The target was an LppA family lipoprotein from Kineosporia.

Target sequence: MSASMSQADAEKELQSRPSYEQGSKDYLAMLAEMRGVFDELAPDLKWTQKEPAEVSSGICAPPFQKIEAAESGTFEAGYAQGSTPDAAWPEAKQKLIDIAAQYGFTVVNELRDAPQDRAITISNGQDGTVEFGDYGNTTLAVNGSCLLHENATSGNPSGG

Starting nanobody, numbered sequentially along the chain: QVQLVESGGGSVQAGGSLRLSCAASGTITRIEAMGWFRQAPGKEREGVAALNIRNGRAYYADSVKGRFTVSLDNAKNTVYLQMNSLKPEDTALYYCAAALGITIMFFDEELYDYWGQGTQVTVSA

Modelled complex:
Amino acid sequence: MSASMSQADAEKELQSRPSYEQGSKDYLAMLAEMRGVFDELAPDLKWTQKEPAEVSSGICAPPFQKIEAAESGTFEAGYAQGSTPDAAWPEAKQKLIDIAAQYGFTVVNELRDAPQDRAITISNGQDGTVEFGDYGNTTLAVNGSCLLHENATSGNPSGG
Amino acid sequence: QVQLVESGGGSVQAGGSLRLSCAASGTITRIEAMGWFRQAPGKEREGVAALNIRNGRAYYADSVKGRFTVSLDNAKNTVYLQMNSLKPEDTALYYCAAALGITIMFFDEELYDYWGQGTQVTVSA
């Protein structure tokens, strides 16, 4: 990653991305589709949330940390006690990856892939990641990319 | 198996500082997150600060932002909680916890697999 991106270049990069509000809608829609996979293939999982939700937002990581109109959010489908059955896991995994790809999350990192010990991250090639875990509890969430709120994306450039 | 031992608690006057330590041992290479939780008398236990071990990102409850800092010393396998500008409402039993599964739900206690026994912090007015 470039360690020397200027603030003007960082602002220009964010202006090329979706707004925070649009990105949030996309992340929540993606998580809902992914939840549907587990609701179908692992119906005994009892999720703590009825539907995906934004749970926090904050100052973006470098190089975007000084851009006040930008935030990165955390979005959760929730967690559930238990694991996807081993017989269903290959199908569930592939469907999770396929859904992520439809939303631009194409860089798959399978950290662990064993019964009751699964960990996958899927990057969008920016600073966004889908995070799936299964270690006694199943978790599904998104760290969103750094995005400008809609007021900032309406063509109001910040000084470089 | 992971063992967590907190230390550094004590009594201070309001406005003072303390640094809590959480030393981890055992199968620590599997830890994905370390969290600090606290329980004040008569209240539910709540998340205070957490650290994503894979990427080093820290997370804070709103009530402690700007006053508390979480950090990791890899050489000592120890996570610290630096607490500055302490207030009487920070009085609580502070717990360290470790999660072995991937999580970004850092303040959901159920997702933490191992817990220390706690260290008391008392802040007098």

All structures and binding outcomes here were computed predictions, not measurements.

The first variant carried I104L+L111K, both in CDR3. The nanobody's Ile104 had rested against target Thr74, Ala141 and Val142, and its Leu111 against target Tyr79, Asn137 and Thr139. The variant was predicted to bind far worse than the parent sequence, and no reliable complex emerged. Reshaping one hydrophobic side chain or replacing the other with a charge could each have disturbed the fit.

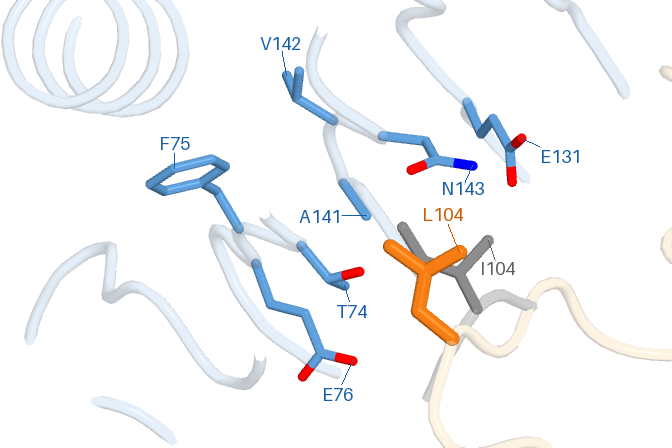
I104L near target Thr74, Ala141 and Val142, with the old side chain gray, the new one orange and target residues blue. These views use one predicted model apiece and draw its polar contacts as dashes; the description keeps to bonds found in a majority of the models.

L100S+I102Y changed two CDR3 residues with backbone hydrogen bonds to the target. Leu100 had bonded to target Arg112 and touched Tyr135, while Ile102 had bonded to target Thr139 and touched Ala119 and Glu131. Predicted affinity fell sharply, and the nanobody's placement became uncertain. Serine may have offered too little nonpolar surface, or tyrosine too much bulk.

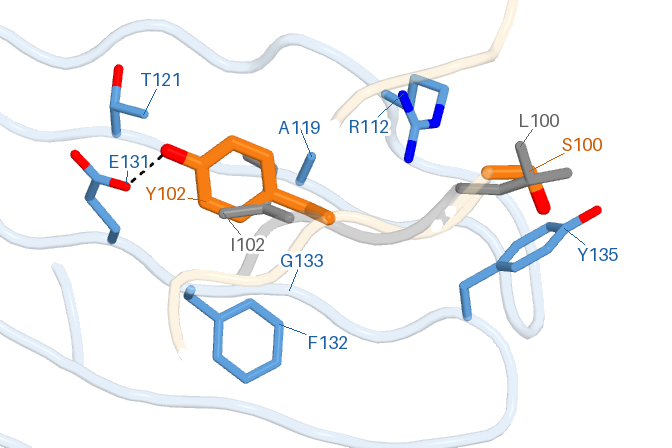
L100S+I102Y with target Arg112, Ala119, Glu131 and Tyr135.

E32L replaced a CDR1 glutamate that had formed a salt bridge with target Arg112. Predicted binding was essentially unchanged, and the parent sequence was kept. Leu32 only grazed target Arg112 and Ala119, which suggested that the salt bridge had brought little net benefit.

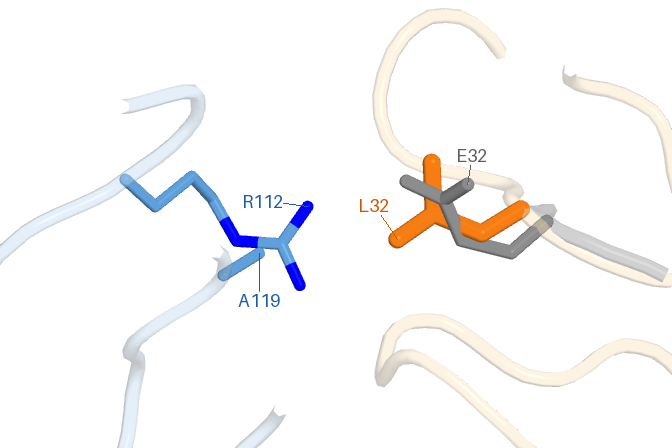
E32L beside target Arg112 and Ala119.

L100N put a polar amide in place of the leucine lying against target Tyr135. This variant ranked far worse. It gave no trustworthy structure to inspect, but since asparagine is close to leucine in size, the loss of hydrophobic contact with the ring was a plausible cause.

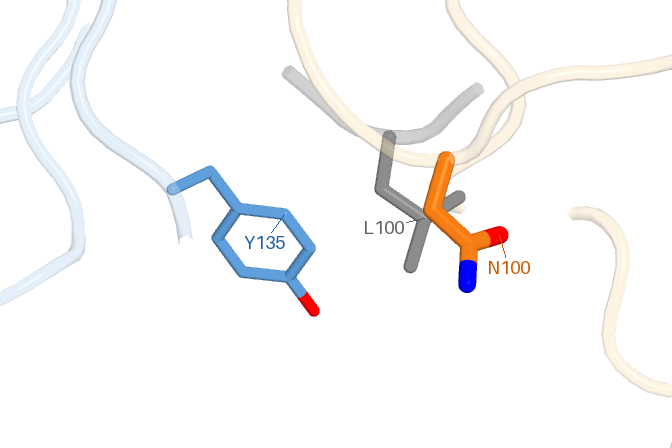
L100N next to target Tyr135.

G101P+I104V altered CDR3 Gly101, which had only brushed target Arg112 and Tyr135, and shortened the isoleucine over target Thr74, Ala141 and Val142. Predicted binding was greatly reduced, with no well-defined binding mode. Proline might have strained the loop backbone, or valine might have left a gap; the effects could not be separated.

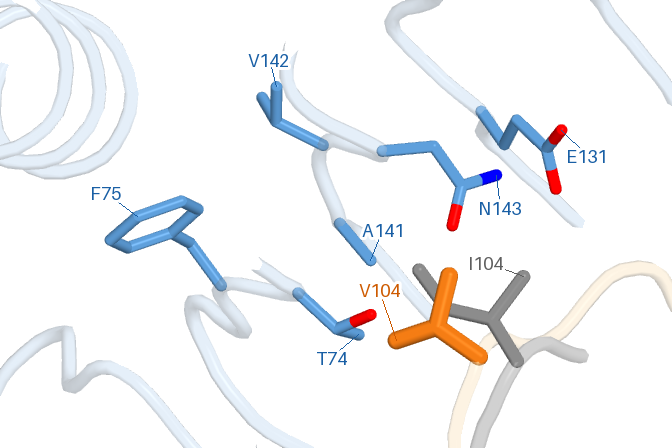
I104V among target Thr74, Ala141 and Val142.

In CDR1, R30Y replaced an arginine that had formed a salt bridge with target Asp117 and lain against target Arg112 despite their like charges. The mutation was predicted to weaken binding severely. Tyrosine's contacts could not be assigned with confidence, though losing the Asp117 pairing may have outweighed any relief from repulsion.

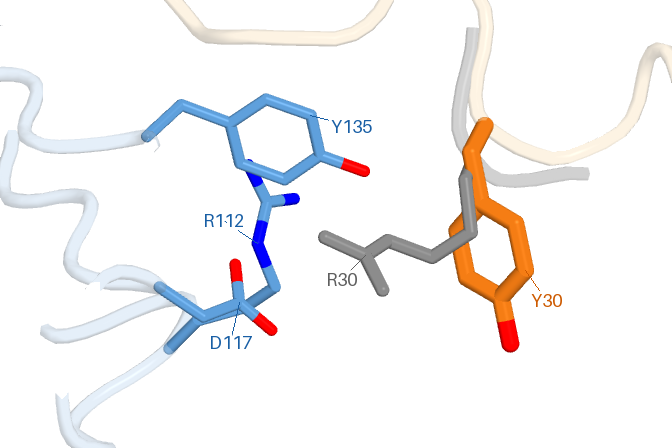
R30Y with target Arg112, Asp117 and Tyr135.

D113V changed the aspartate near the end of CDR3 that had leaned on target Tyr135. Predicted affinity fell steeply, and the modeled complex was unreliable. That contact alone did not explain the result, although aspartate may have helped to maintain the loop's shape.

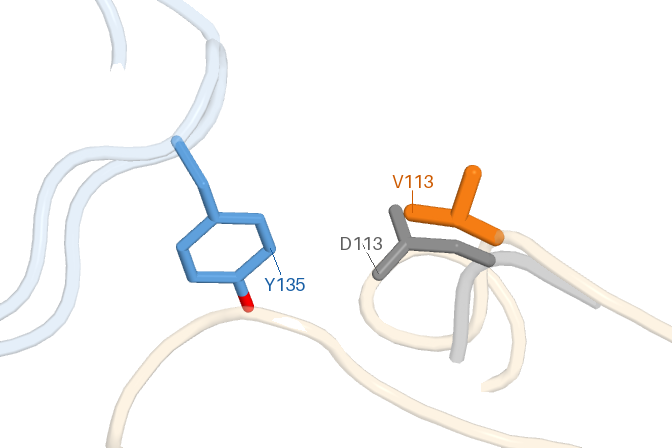
D113V beside target Tyr135.

R54H replaced the CDR2 arginine that had formed a salt bridge with target Glu131. The variant ranked worse than the parent sequence. His54 settled against the target's Leu111. Elsewhere, nanobody Glu32 gained packing with target Arg112 and nanobody Ile104 with target Glu76, while nanobody Met105 lost target Thr139. The shorter, mostly neutral histidine probably could not replace the attraction to Glu131.

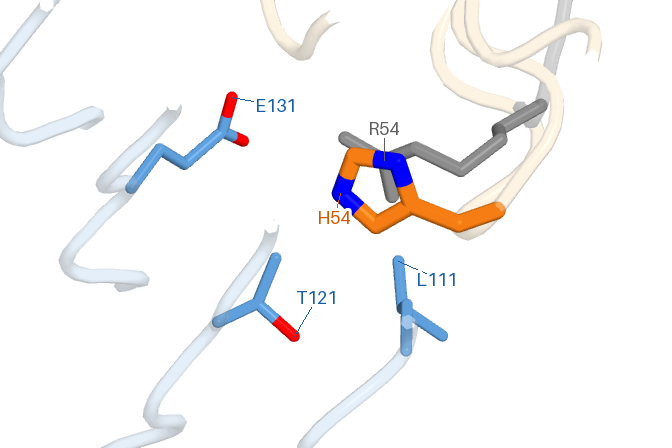
R54H near target Leu111, Thr121 and Glu131.

R54E reversed the charge of the same partner of target Glu131, and the variant was predicted to bind far worse. Glu54 sat close to that acidic residue, and nanobody Met105 again lost target Thr139. Turning attraction into repulsion likely explained why glutamate cost more than histidine.

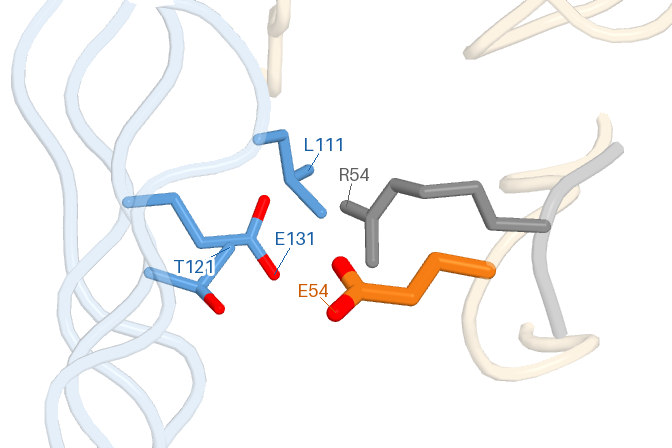
R54E near target Leu111, Thr121 and Glu131.

L100W+D113S changed two nanobody residues that had both touched target Tyr135. Predicted binding was much reduced, and no dependable arrangement of the two proteins was found. Together with the earlier mutations at these positions, this suggested little tolerance for change around Tyr135, although either mutation could have been responsible.

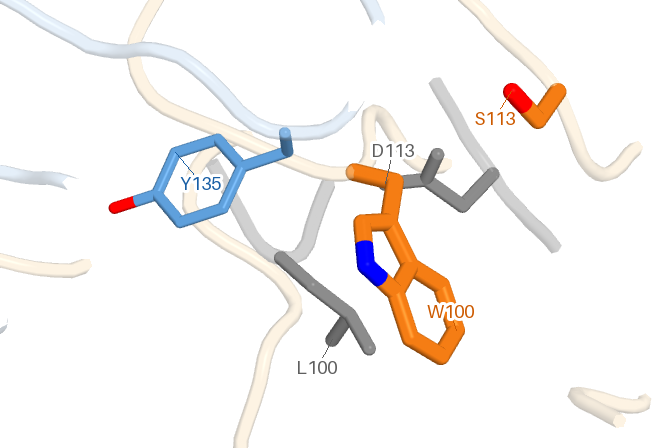
L100W+D113S around target Tyr135.

R54Y+G101Q exchanged the arginine paired with target Glu131 and the glycine that had skimmed target Arg112 and Tyr135. The pair ranked far worse. Tyr54 hydrogen-bonded to target Asn109 and lay on target Leu111 and Thr121, while Gln101 met target Tyr135. Nanobody Asn52 also gained a hydrogen bond to target Glu131, and nanobody Tyr59 reached target Asn143. These additions apparently did not make up for losing arginine's charge, glycine's flexibility or both.

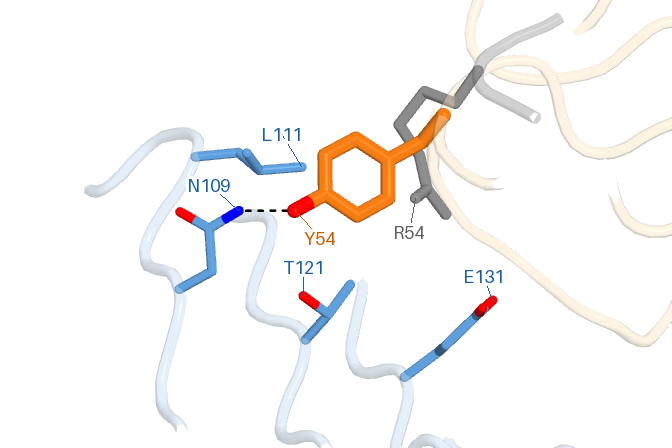
R54Y with target Asn109, Leu111, Thr121 and Glu131.

E110I+L111Y changed neighboring CDR3 residues. Glu110 had touched and hydrogen-bonded to target Tyr79, and the nanobody's Leu111 had fitted against target Tyr79, Asn137 and Thr139. The mutations were predicted to weaken binding greatly, leaving the bound geometry unresolved. Isoleucine's inability to form side-chain hydrogen bonds and crowding by the new tyrosine were both possible causes.

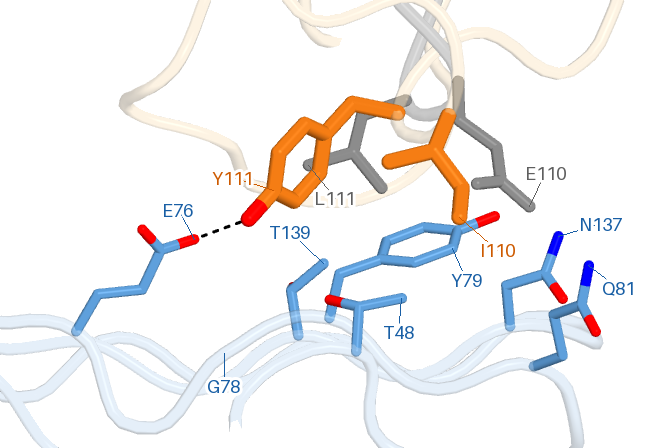
E110I+L111Y near target Tyr79, Asn137 and Thr139.

D108H, still on the starting sequence, replaced a CDR3 aspartate that had touched target Tyr79 while sitting near the negatively charged target Glu76. Predicted binding improved, and this variant became the parent sequence. His108 kept the Tyr79 contact without the clash of like charges. Relief of that repulsion was the likely reason, perhaps helped by a ring that suited an aromatic neighbor.

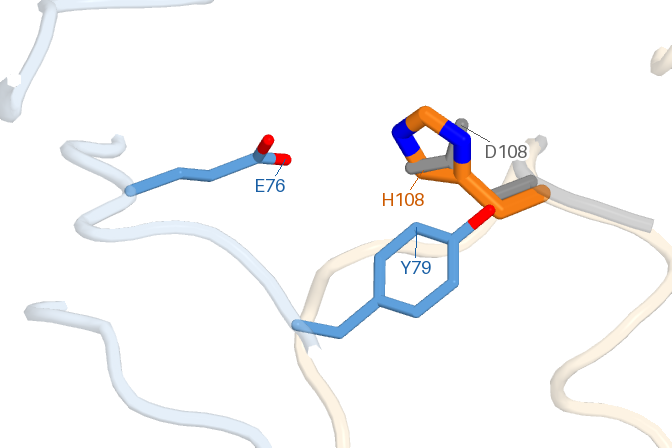
D108H beside target Glu76 and Tyr79.

I102V trimmed a residue that, in the new parent sequence, had touched target Ala119 and Gly133 and made a backbone hydrogen bond to target Thr139. The variant ranked about the same and was not carried forward. Val102 kept that bond and the Ala119 contact, and touched target Phe132 instead of Gly133. A slightly smaller branched side chain seemed to serve equally well.

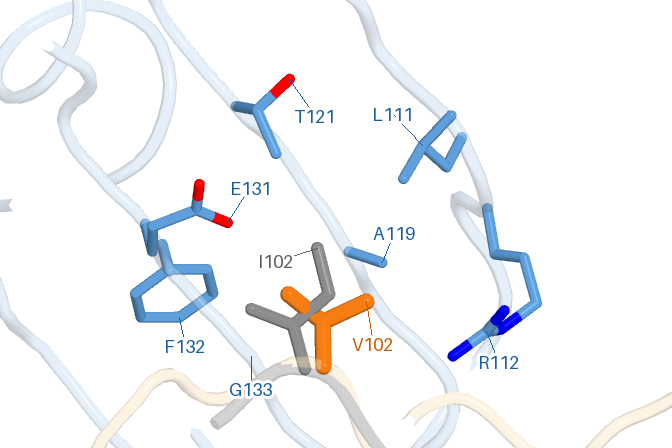
I102V among target Ala119, Phe132 and Gly133.

T103G+M105S shrank two CDR3 residues. Thr103 had made only marginal contact with target Thr139, while Met105 had stretched across target Glu76, Gly78, Tyr79 and Thr139. Predicted affinity rose, and both mutations were kept. Gly103 formed a backbone hydrogen bond to target Glu131, and Ser105 nestled against target Glu76 with backbone and side-chain hydrogen bonds. Nanobody Arg57 gained a hydrogen bond to the backbone of target Gly73. Meanwhile, nanobody Ile102 lost target Gly133, and nanobody Ile104 lost target Glu131 and Ala141. The smaller residues may have let the loop trade packing for hydrogen bonds, but neither was tested alone.

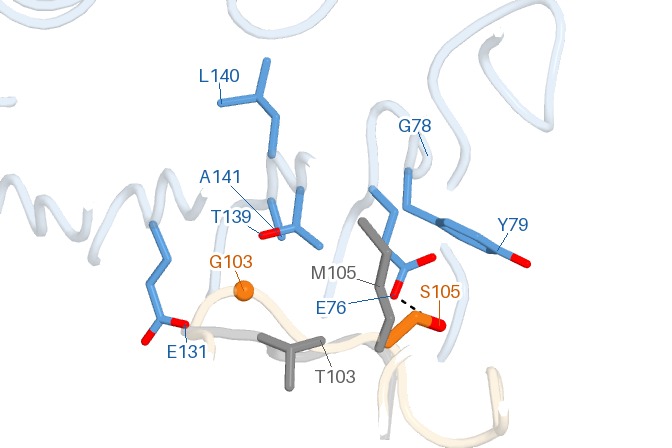
T103G+M105S with target Glu76, Tyr79, Glu131 and Thr139.

The best design overall carried T103G+M105S+D108H. It was predicted to bind far better than the starting nanobody, and its interface was modeled with confidence.

Final sequence: QVQLVESGGGSVQAGGSLRLSCAASGTITRIEAMGWFRQAPGKEREGVAALNIRNGRAYYADSVKGRFTVSLDNAKNTVYLQMNSLKPEDTALYYCAAALGIGISFFHEELYDYWGQGTQVTVSA

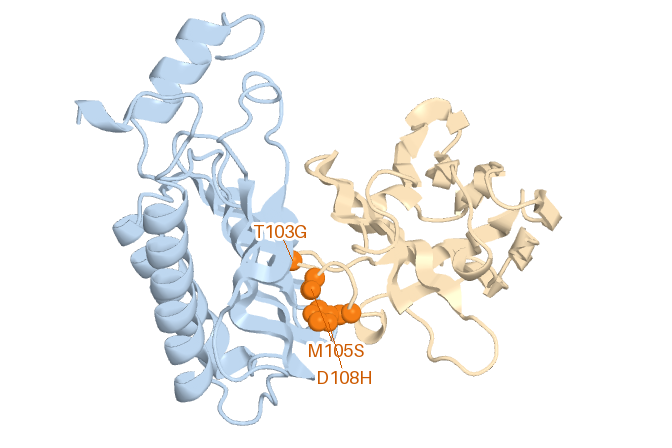
The whole final complex, with the target pale blue, the nanobody pale orange and the side chains changed by T103G+M105S+D108H as orange spheres.

Overall, the predictions favored a nanobody that laid CDR3 across the target's strands. Its nonpolar contacts came from Leu100 on target Tyr135, isoleucine or valine at 102 on target Ala119, and the nanobody's Leu111 on target Tyr79 and Asn137. Backbone hydrogen bonds tied nanobody positions 100, 102 and 103 to target Arg112, Thr139 and Glu131, respectively. Near the acidic target Glu76, the predictions preferred histidine to aspartate at 108, and favored a small hydrogen-bonding serine at 105 together with glycine at 103. They also favored keeping nanobody Arg30 by target Asp117 and nanobody Asp113 by target Tyr135. Support for the nanobody's Gly101, Ile104, Leu111 and Glu110, a hydrogen-bond partner of target Tyr79, came only from paired mutations.

Arginine was the preferred residue at 54, although in the final model it lay against target Leu111, near Arg112, and no longer bridged to Glu131. Position 32 tolerated the loss of its salt bridge. The changes to avoid, by these predictions, were acidic side chains facing target Glu76 or Glu131, a polar replacement for nanobody Leu100, and uncharged replacements for nanobody Arg30 or Asp113.